Designing a minibinder against an Enterobacterales KilA-N domain-containing protein

The target was a KilA-N domain-containing protein from Enterobacterales.

Target sequence: MANHVMGYGAPKNHSHLAIEGIFVRRDAAGRFCLNDFQRAAGGEERHNPNRWLRSEMAAQLITELTPDMAFAPVDVVRGGINPGTYACKELVYAYAMWISAAFNLKVIRTFDAVQNTMTTLTSDRIQAGVDLSPGLDTT

Starting binder sequence: QPEEDENALPTEEDFAEFKRLAERLGDERALAIVREGEEVYYTQPEDAWIYYIMARELLRRKLAA

Modelled complex:
Amino acid sequence: MANHVMGYGAPKNHSHLAIEGIFVRRDAAGRFCLNDFQRAAGGEERHNPNRWLRSEMAAQLITELTPDMAFAPVDVVRGGINPGTYACKELVYAYAMWISAAFNLKVIRTFDAVQNTMTTLTSDRIQAGVDLSPGLDTT
Amino acid sequence: QPEEDENALPTEEDFAEFKRLAERLGDERALAIVREGEEVYYTQPEDAWIYYIMARELLRRKLAA
Repeated sequence: MANHVMGYGAPKNHSHLAIEGIFVRRDAAGRFCLNDFQRAAGGEERHNPNRWLRSEMAAQLITELTPDMAFAPVDVVRGGINPGTYACKELVYAYAMWISAAFNLKVIRTFDAVQNTMTTLTSDRIQAGVDLSPGLDTT
Repeated sequence: QPEEDENALPTEEDFAEFKRLAERLGDERALAIVREGEEVYYTQPEDAWIYYIMARELLRRKLAA
């Protein structure tokens, strides 16, 4: 039982994301593993991210995204502990839509739910600071 | 579909040209992407075109001023 807890105020990973009970891996740049979305959508081989990445739609999105980002919008990892295709959020949405509109909605709603949680946690920290000023509550 | 993507994977020459251009333009982002593309080209050539497209767009932007 190692110090896996690492109570150093646990480094802020990018937002934690689970789709259909499948944890979505992130790389160091915060990109999302498309292979985990594939598993969440049913794990069908015809939905392999490399098939989608060869589509004209994916190429057009990569073309538009690349100049605007500080890092590559997509990266293919073939080794190590977490091999897979890692893509920025915009590519995740397009990939999910390529699978189906229904799956895309699940992905959008999951991202929205995570964002709402982060907003709530930020508000709680601000209000906790105000609550240390005895009994002040502005909600 | 872009004509350069029709049944053609990027070649060693494509990446070598982009590397020289990125160095000449001082574009560190494009250079980093080209270097990743070279590694992928030699190990996973079917995925290399992704890096080709990204390098191309960064270099096109620089040349367009």

All structures and binding changes here were predicted by a computational model, and none was measured.

The first candidate put Met54→Leu into the binder's third helix and was expected to hurt binding relative to the starting design. Met54 had nestled among the target's Ile62, Thr66, Ala72, Pro73 and Val74, whereas the leucine version could not be placed reliably on the target. Leucine is also hydrophobic, but its shorter, branched side chain may fit this patch less well than flexible methionine. The starting design remained the current lead.

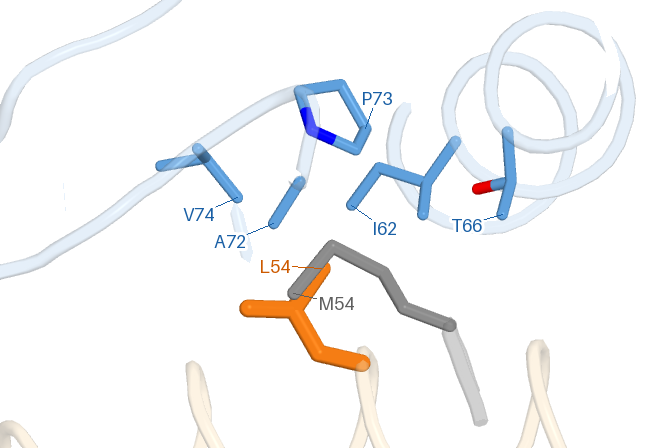
Met54→Leu, with the old side chain in gray, the new one in orange, and target Ile62, Thr66, Ala72, Pro73 and Val74 in blue. In every panel, a dashed line is a polar contact in that particular model; a bond that most other predictions lack is treated as absent in the text.

Gln44→Tyr, in the loop before the third helix, was expected to make little difference. Both side chains rested against target Arg78, so the ring apparently added little. Elsewhere, binder Arg61 lost its hydrogen bond to the backbone of target Pro67. The mutation was not kept.

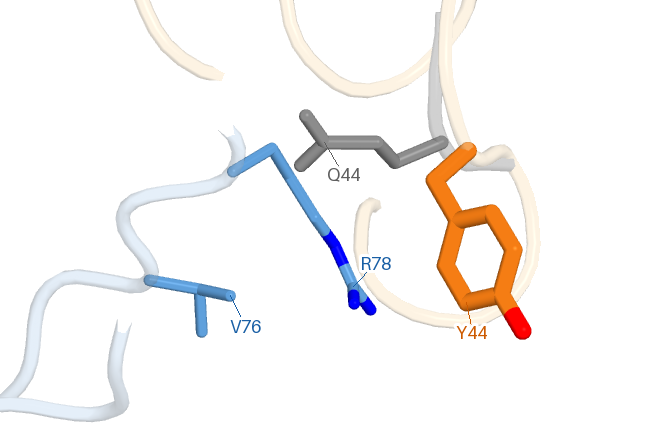
Gln44→Tyr beside target Val76 and Arg78.

With Tyr51→Met, in the third helix, the prediction was that binding would suffer. The tyrosine had hydrogen-bonded to target Asp75 and to the backbone of target Val76. Methionine has no hydroxyl to make such bonds, which may be why no dependable binding arrangement emerged.

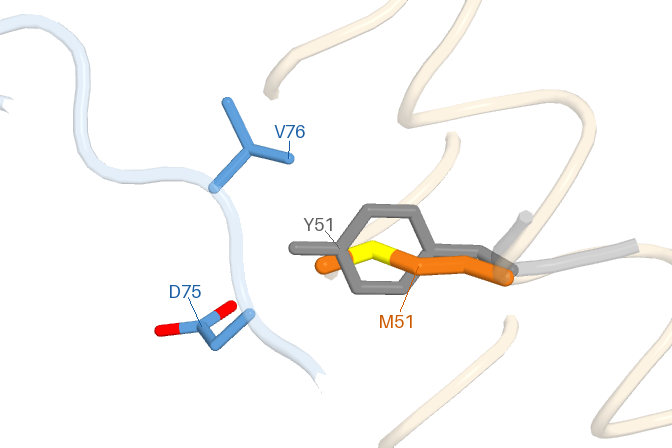
Tyr51→Met near target Asp75 and Val76, with the variant overlaid on the earlier design's pose.

Glu46→Asp shortened an acidic side chain early in the third helix and was expected to help. Glu46 had leaned on target Arg54, which Asp46 only grazed. Meanwhile binder Ile53 gained contact with target Ile62, and binder Arg61 lost its hydrogen bond to the target's Pro67 backbone. The shorter residue may have let the helix settle better while preserving the negative charge. This candidate became the current lead.

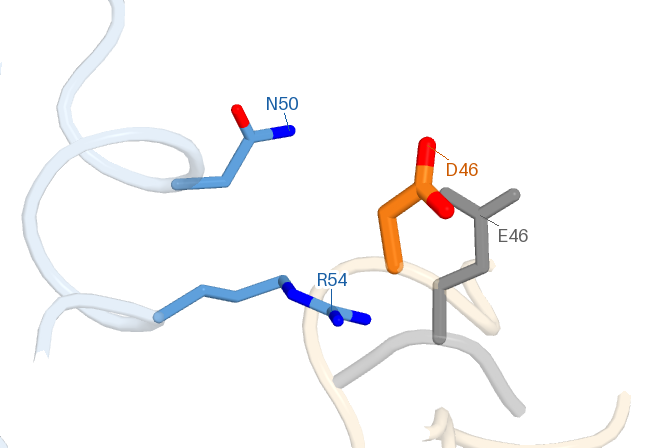
Glu46→Asp with target Asn50 and Arg54.

Tyr51→Glu, made on that new background, was expected to hurt badly. Tyr51 had been lying against target Val76 as well as hydrogen-bonding to its backbone and to Asp75. With glutamate, the model found no convincing complex. Removing the ring and bringing a negative charge near the target's aspartate were both plausible costs.

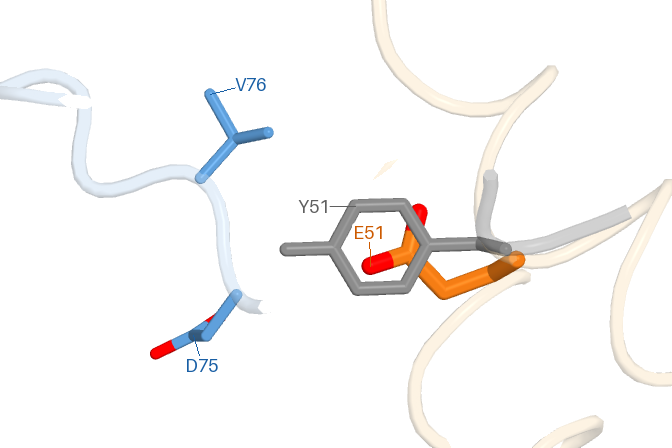
Tyr51→Glu next to target Asp75 and Val76.

Next came Trp49→Phe in the third helix, which was expected to hurt a great deal. Tryptophan had touched target Arg54 and donated a hydrogen bond to the backbone of target Leu53. Phenylalanine is smaller and lacks that donor, but the variant's placement was too uncertain to show whether either difference was responsible. The current lead kept Trp49.

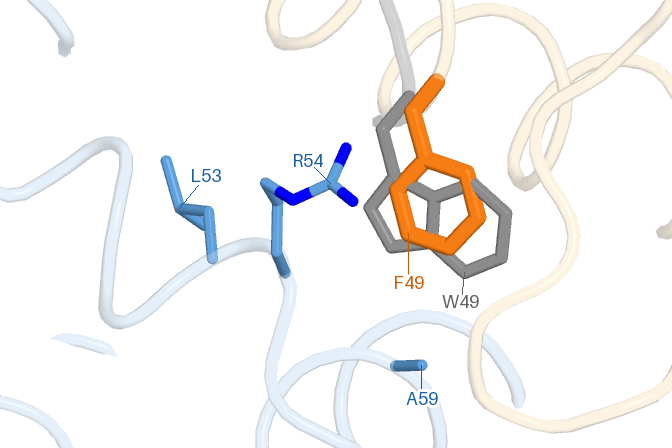
Trp49→Phe among target Leu53, Arg54 and Ala59.

Tyr51→Val was expected to do severe harm. The tyrosine's hold on target Asp75 and Val76 gave way to an uncertain binding mode. Valine is short, has no hydrogen-bonding side chain and is a poor helix former. Together with the methionine and glutamate results, this suggested that the site needed tyrosine's combination of ring and hydroxyl.

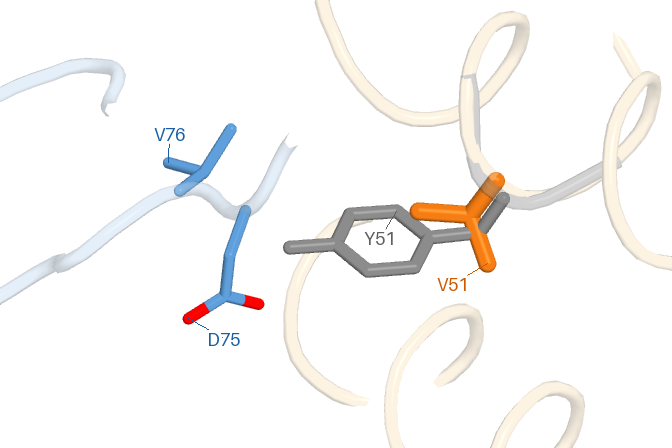
Tyr51→Val near target Asp75 and Val76, with the variant superimposed on the earlier design's pose.

Farther along the third helix, Arg61→Phe was expected to hurt substantially. Arg61 had lain against target Pro67, and the phenylalanine variant had no well-defined position on the target. Aromatic rings often pair well with proline, but this spot may have been better served by a long, flexible side chain with a water-friendly tip.

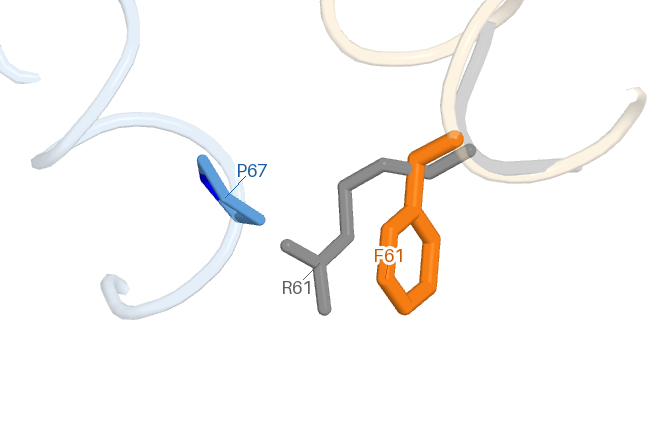
Arg61→Phe alongside target Pro67.

Asn7→Leu, in the binder's N-terminal loop, was expected to help. Residue 7 hydrogen-bonded to target Arg54 through its own backbone both before and after, so the contacts did not explain the gain. Leucine may have favored a loop shape that suited the target. It joined Asp46 in the current lead.

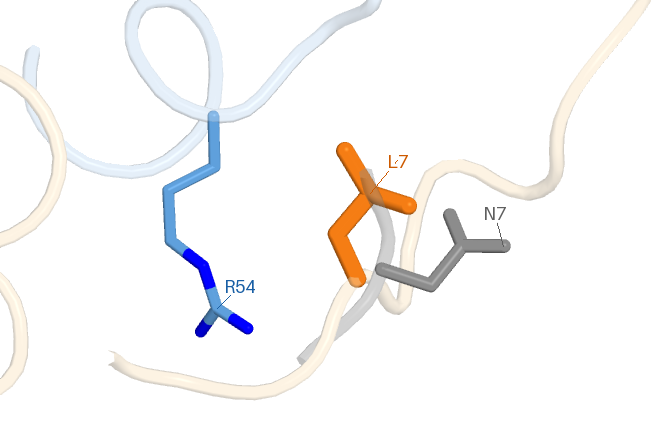
Asn7→Leu with target Arg54.

In the second helix, Glu36→Tyr was expected to hurt considerably. Glu36 had sat near the like charge of target Asp75 but had also formed a salt bridge with target Arg78. Tyrosine exchanged both for a hydrogen bond to the target's Val76 backbone. Binder Asp47 took up a salt bridge with Arg78, and binder Arg29 stopped resting on target Thr66. Relieving the repulsion apparently did not repay the loss of the original charge pair and the added bulk.

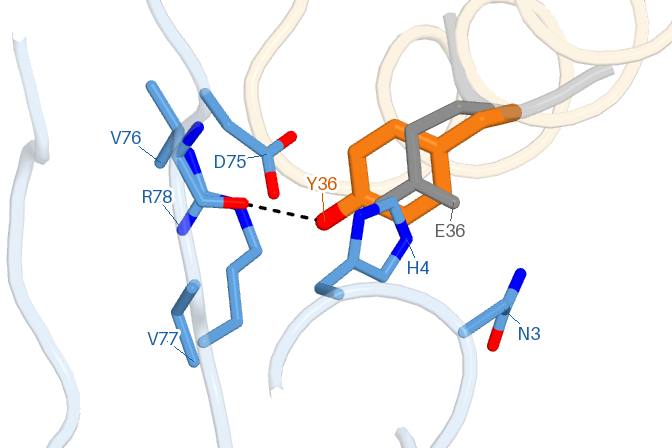
Glu36→Tyr amid target residues including Asp75, Val76 and Arg78.

Trp49→Phe was then tried on the current lead carrying Leu7, and here it was expected to help. Tryptophan had hydrogen-bonded to the target's Leu53 backbone and touched its Arg54 and Ala59. Phenylalanine gave up the bond and fitted against Leu53, Arg54 and Ala59, while binder Gln44 lost contact with target Arg78. The hydrogen bond therefore seemed dispensable. Only Asn7→Leu distinguished this candidate from the earlier Phe49 one, and since binder residues 7 and 49 both met target Arg54, they may have influenced each other there. Phe49 was carried forward.

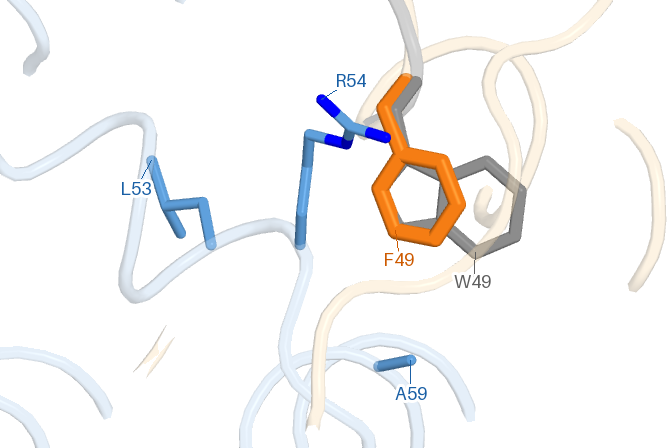
Trp49→Phe in the Leu7 background, with target Leu53, Arg54 and Ala59.

Leu58→Phe enlarged a hydrophobic residue on the third helix and was expected to hurt sharply. Leucine had sat against target Thr66, and with phenylalanine the predicted complex was no longer trustworthy. The rigid ring may have been too large for the space between the binder and target helices.

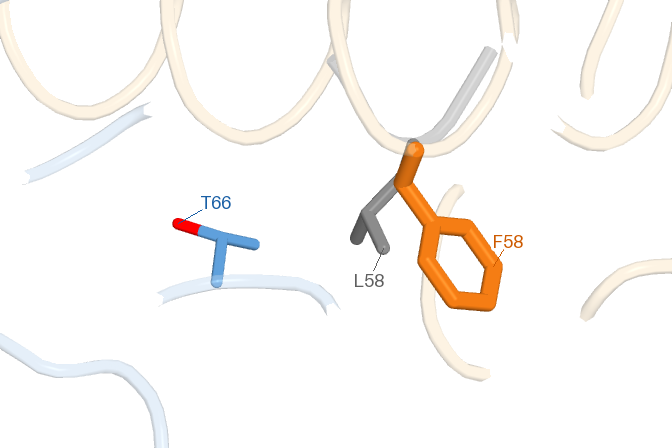
Leu58→Phe beside target Thr66.

Back in the N-terminal loop, Ala8→Tyr was expected to be very damaging. Alanine had only brushed target Arg54, and tyrosine found no lasting contact. Its neighbors suffered too: binder Glu6 lost its packing and salt bridge with Arg54, and binder Leu7 lost its backbone-to-backbone hydrogen bond with that residue. A new hydrogen bond from binder Arg29 to the target's Phe71 backbone, and renewed contact between binder Gln44 and target Arg78, did not compensate. The large ring probably displaced the loop.

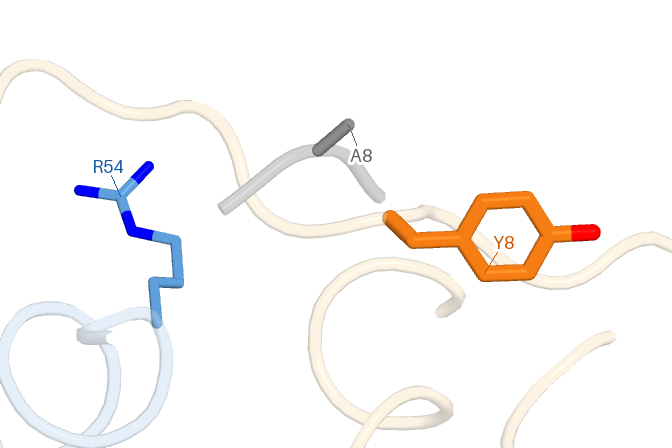
Ala8→Tyr near target Arg54.

Glu6→Leu, in the same loop, was expected to help. Glutamate had lain against target Arg54 and formed a salt bridge with it. Leucine gave up the charge pair, kept the packing and also reached target Arg51. Arginine offers a hydrocarbon stem as well as a charge, and covering more of that surface may have been worth more than a salt bridge competing with water. Leu6 entered the current lead.

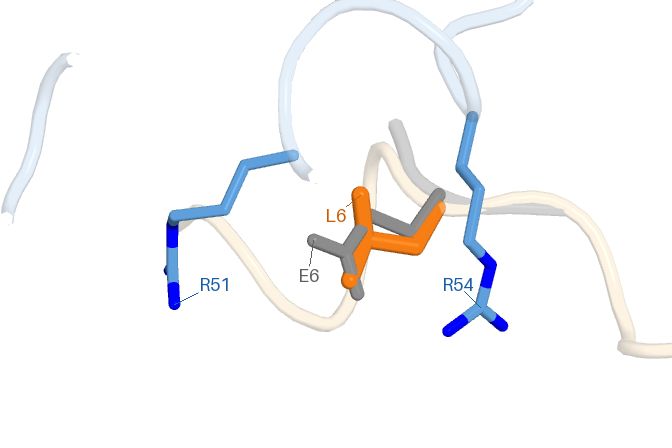
Glu6→Leu with target Arg51 and Arg54.

A heavy cost to binding was expected from Ile33→Tyr in the second helix. Isoleucine had made no consistent target contact, and tyrosine only skimmed target Ala72 and Asp75. Binder Asp46 and Ile50 gained contact with target Asn50, and Ile50 also with target Val76. However, binder Leu9 left target Arg54, and binder Arg29 lost its hydrogen bonds to the backbones of target Thr66 and Met69. Such scattered changes suggested that the whole binder had shifted to accommodate the ring.

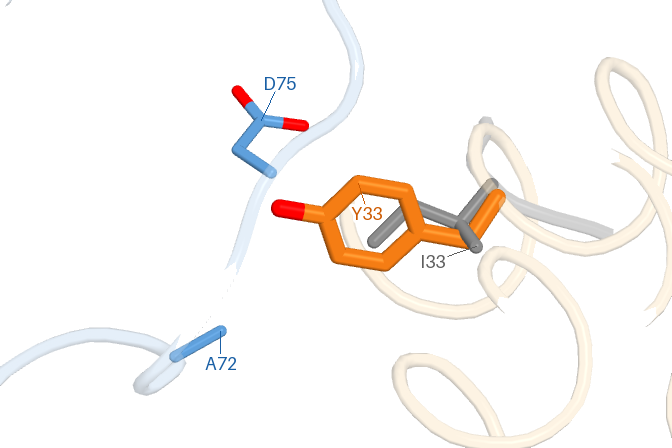
Ile33→Tyr near target Ala72 and Asp75, with the old binder overlaid on the new pose.

Val40→Tyr, later in the second helix, was expected to hurt greatly. Tyrosine kept valine's contact with target Arg78 and added a hydrogen bond to the target's Val76 backbone, while binder Gln44 and Asp46 picked up target Arg78 and Asn50, respectively. But binder Phe49 parted from target Leu53, binder Ile50 from target Ile62, and binder Met54 from target Val74. The new contacts seemed to have come at the expense of the hydrophobic center.

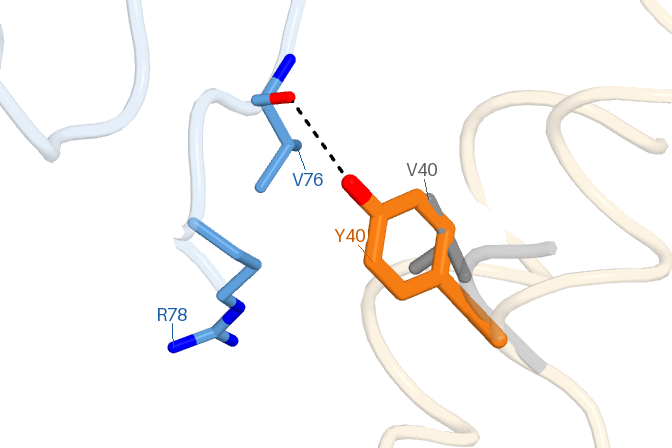
Val40→Tyr beside target Val76 and Arg78.

For Asp47→Phe, in the third helix, the expectation was a steep drop in binding. Aspartate had rested on target Val76. A hydrophobic ring might seem a natural partner for valine, but the model could not settle on a bound arrangement, possibly because the ring lacked room or the charge had mattered.

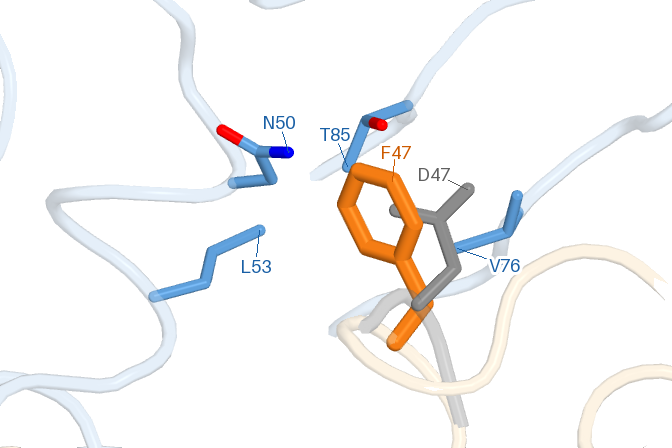
Asp47→Phe among target Asn50, Leu53, Val76 and Thr85.

Asp47→Ser put a small polar residue at the same position and was also expected to hurt badly. Serine kept the contact with target Val76 and hydrogen-bonded to target Asn50. Binder Gln44 gained contact with target Arg78, as did binder Asp46 with target Asn50 and Arg54. Yet binder Phe49, Ile50 and Met54 lost the same hydrophobic contacts as with Val40→Tyr. Since both a larger and a smaller residue fared poorly, aspartate's charge or particular shape probably helped position the helix.

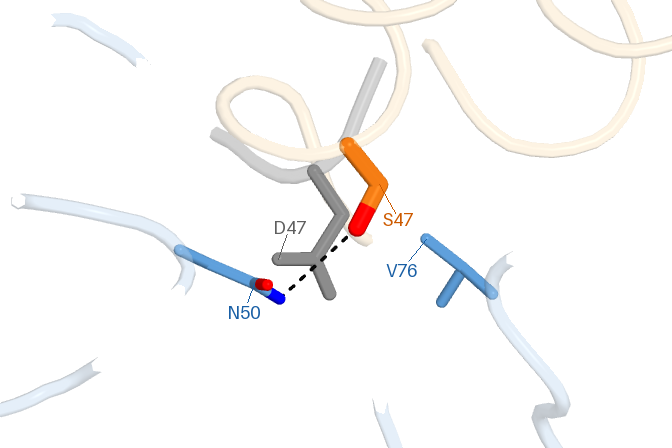
Asp47→Ser with target Asn50 and Val76.

The best design overall combined Glu6→Leu, Asn7→Leu, Glu46→Asp and Trp49→Phe. It was predicted to bind far better than the starting design, and its interface was modelled with confidence.

Final binder sequence: QPEEDLLALPTEEDFAEFKRLAERLGDERALAIVREGEEVYYTQPDDAFIYYIMARELLRRKLAA

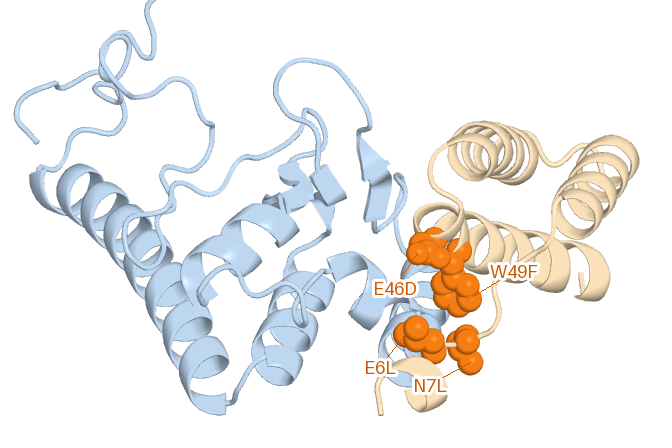
The whole final complex, with the target in pale blue, the binder in pale orange and the side chains that differ from the start as orange spheres.

Against this target, the predictions favored a closely fitted hydrophobic face on the binder's third helix. Binder Phe49, Ile50, Ile53, Met54 and Leu58 covered a target surface running from Leu53 through Ala59, Ile62 and Thr66 to Val74. Flexible methionine was preferred to leucine at binder position 54, and leucine to phenylalanine at 58, while phenylalanine beat tryptophan at 49 only once Leu7 was present. Beside that face, the model favored tyrosine at 51 for hydrogen bonds to target Asp75 and Val76, aspartate at 47 against target Val76, and arginine at 61 against target Pro67. It also preferred the shorter acid at 46, which formed a salt bridge with target Arg54 in the final model.

Around this center, the predictions favored nonpolar residues in the binder's N-terminal loop, with a small one at position 8. Binder Leu6 covered target Arg51 and Arg54, while Leu7 held Arg54 through its backbone and, in the final model, lay against target Ser55 and Glu56. The second helix supplied Arg29 for hydrogen bonds to the target backbone, and the acidic Glu36 and Glu39 near target Arg78, with Glu39 making the final salt bridge.

The changes to avoid, by these predictions, were replacing Tyr51 or Asp47 and introducing bulky aromatics at binder positions 8, 33, 36, 40, 58 or 61. An extra hydrogen bond was a poor trade whenever it came with looser hydrophobic packing in the middle of the interface.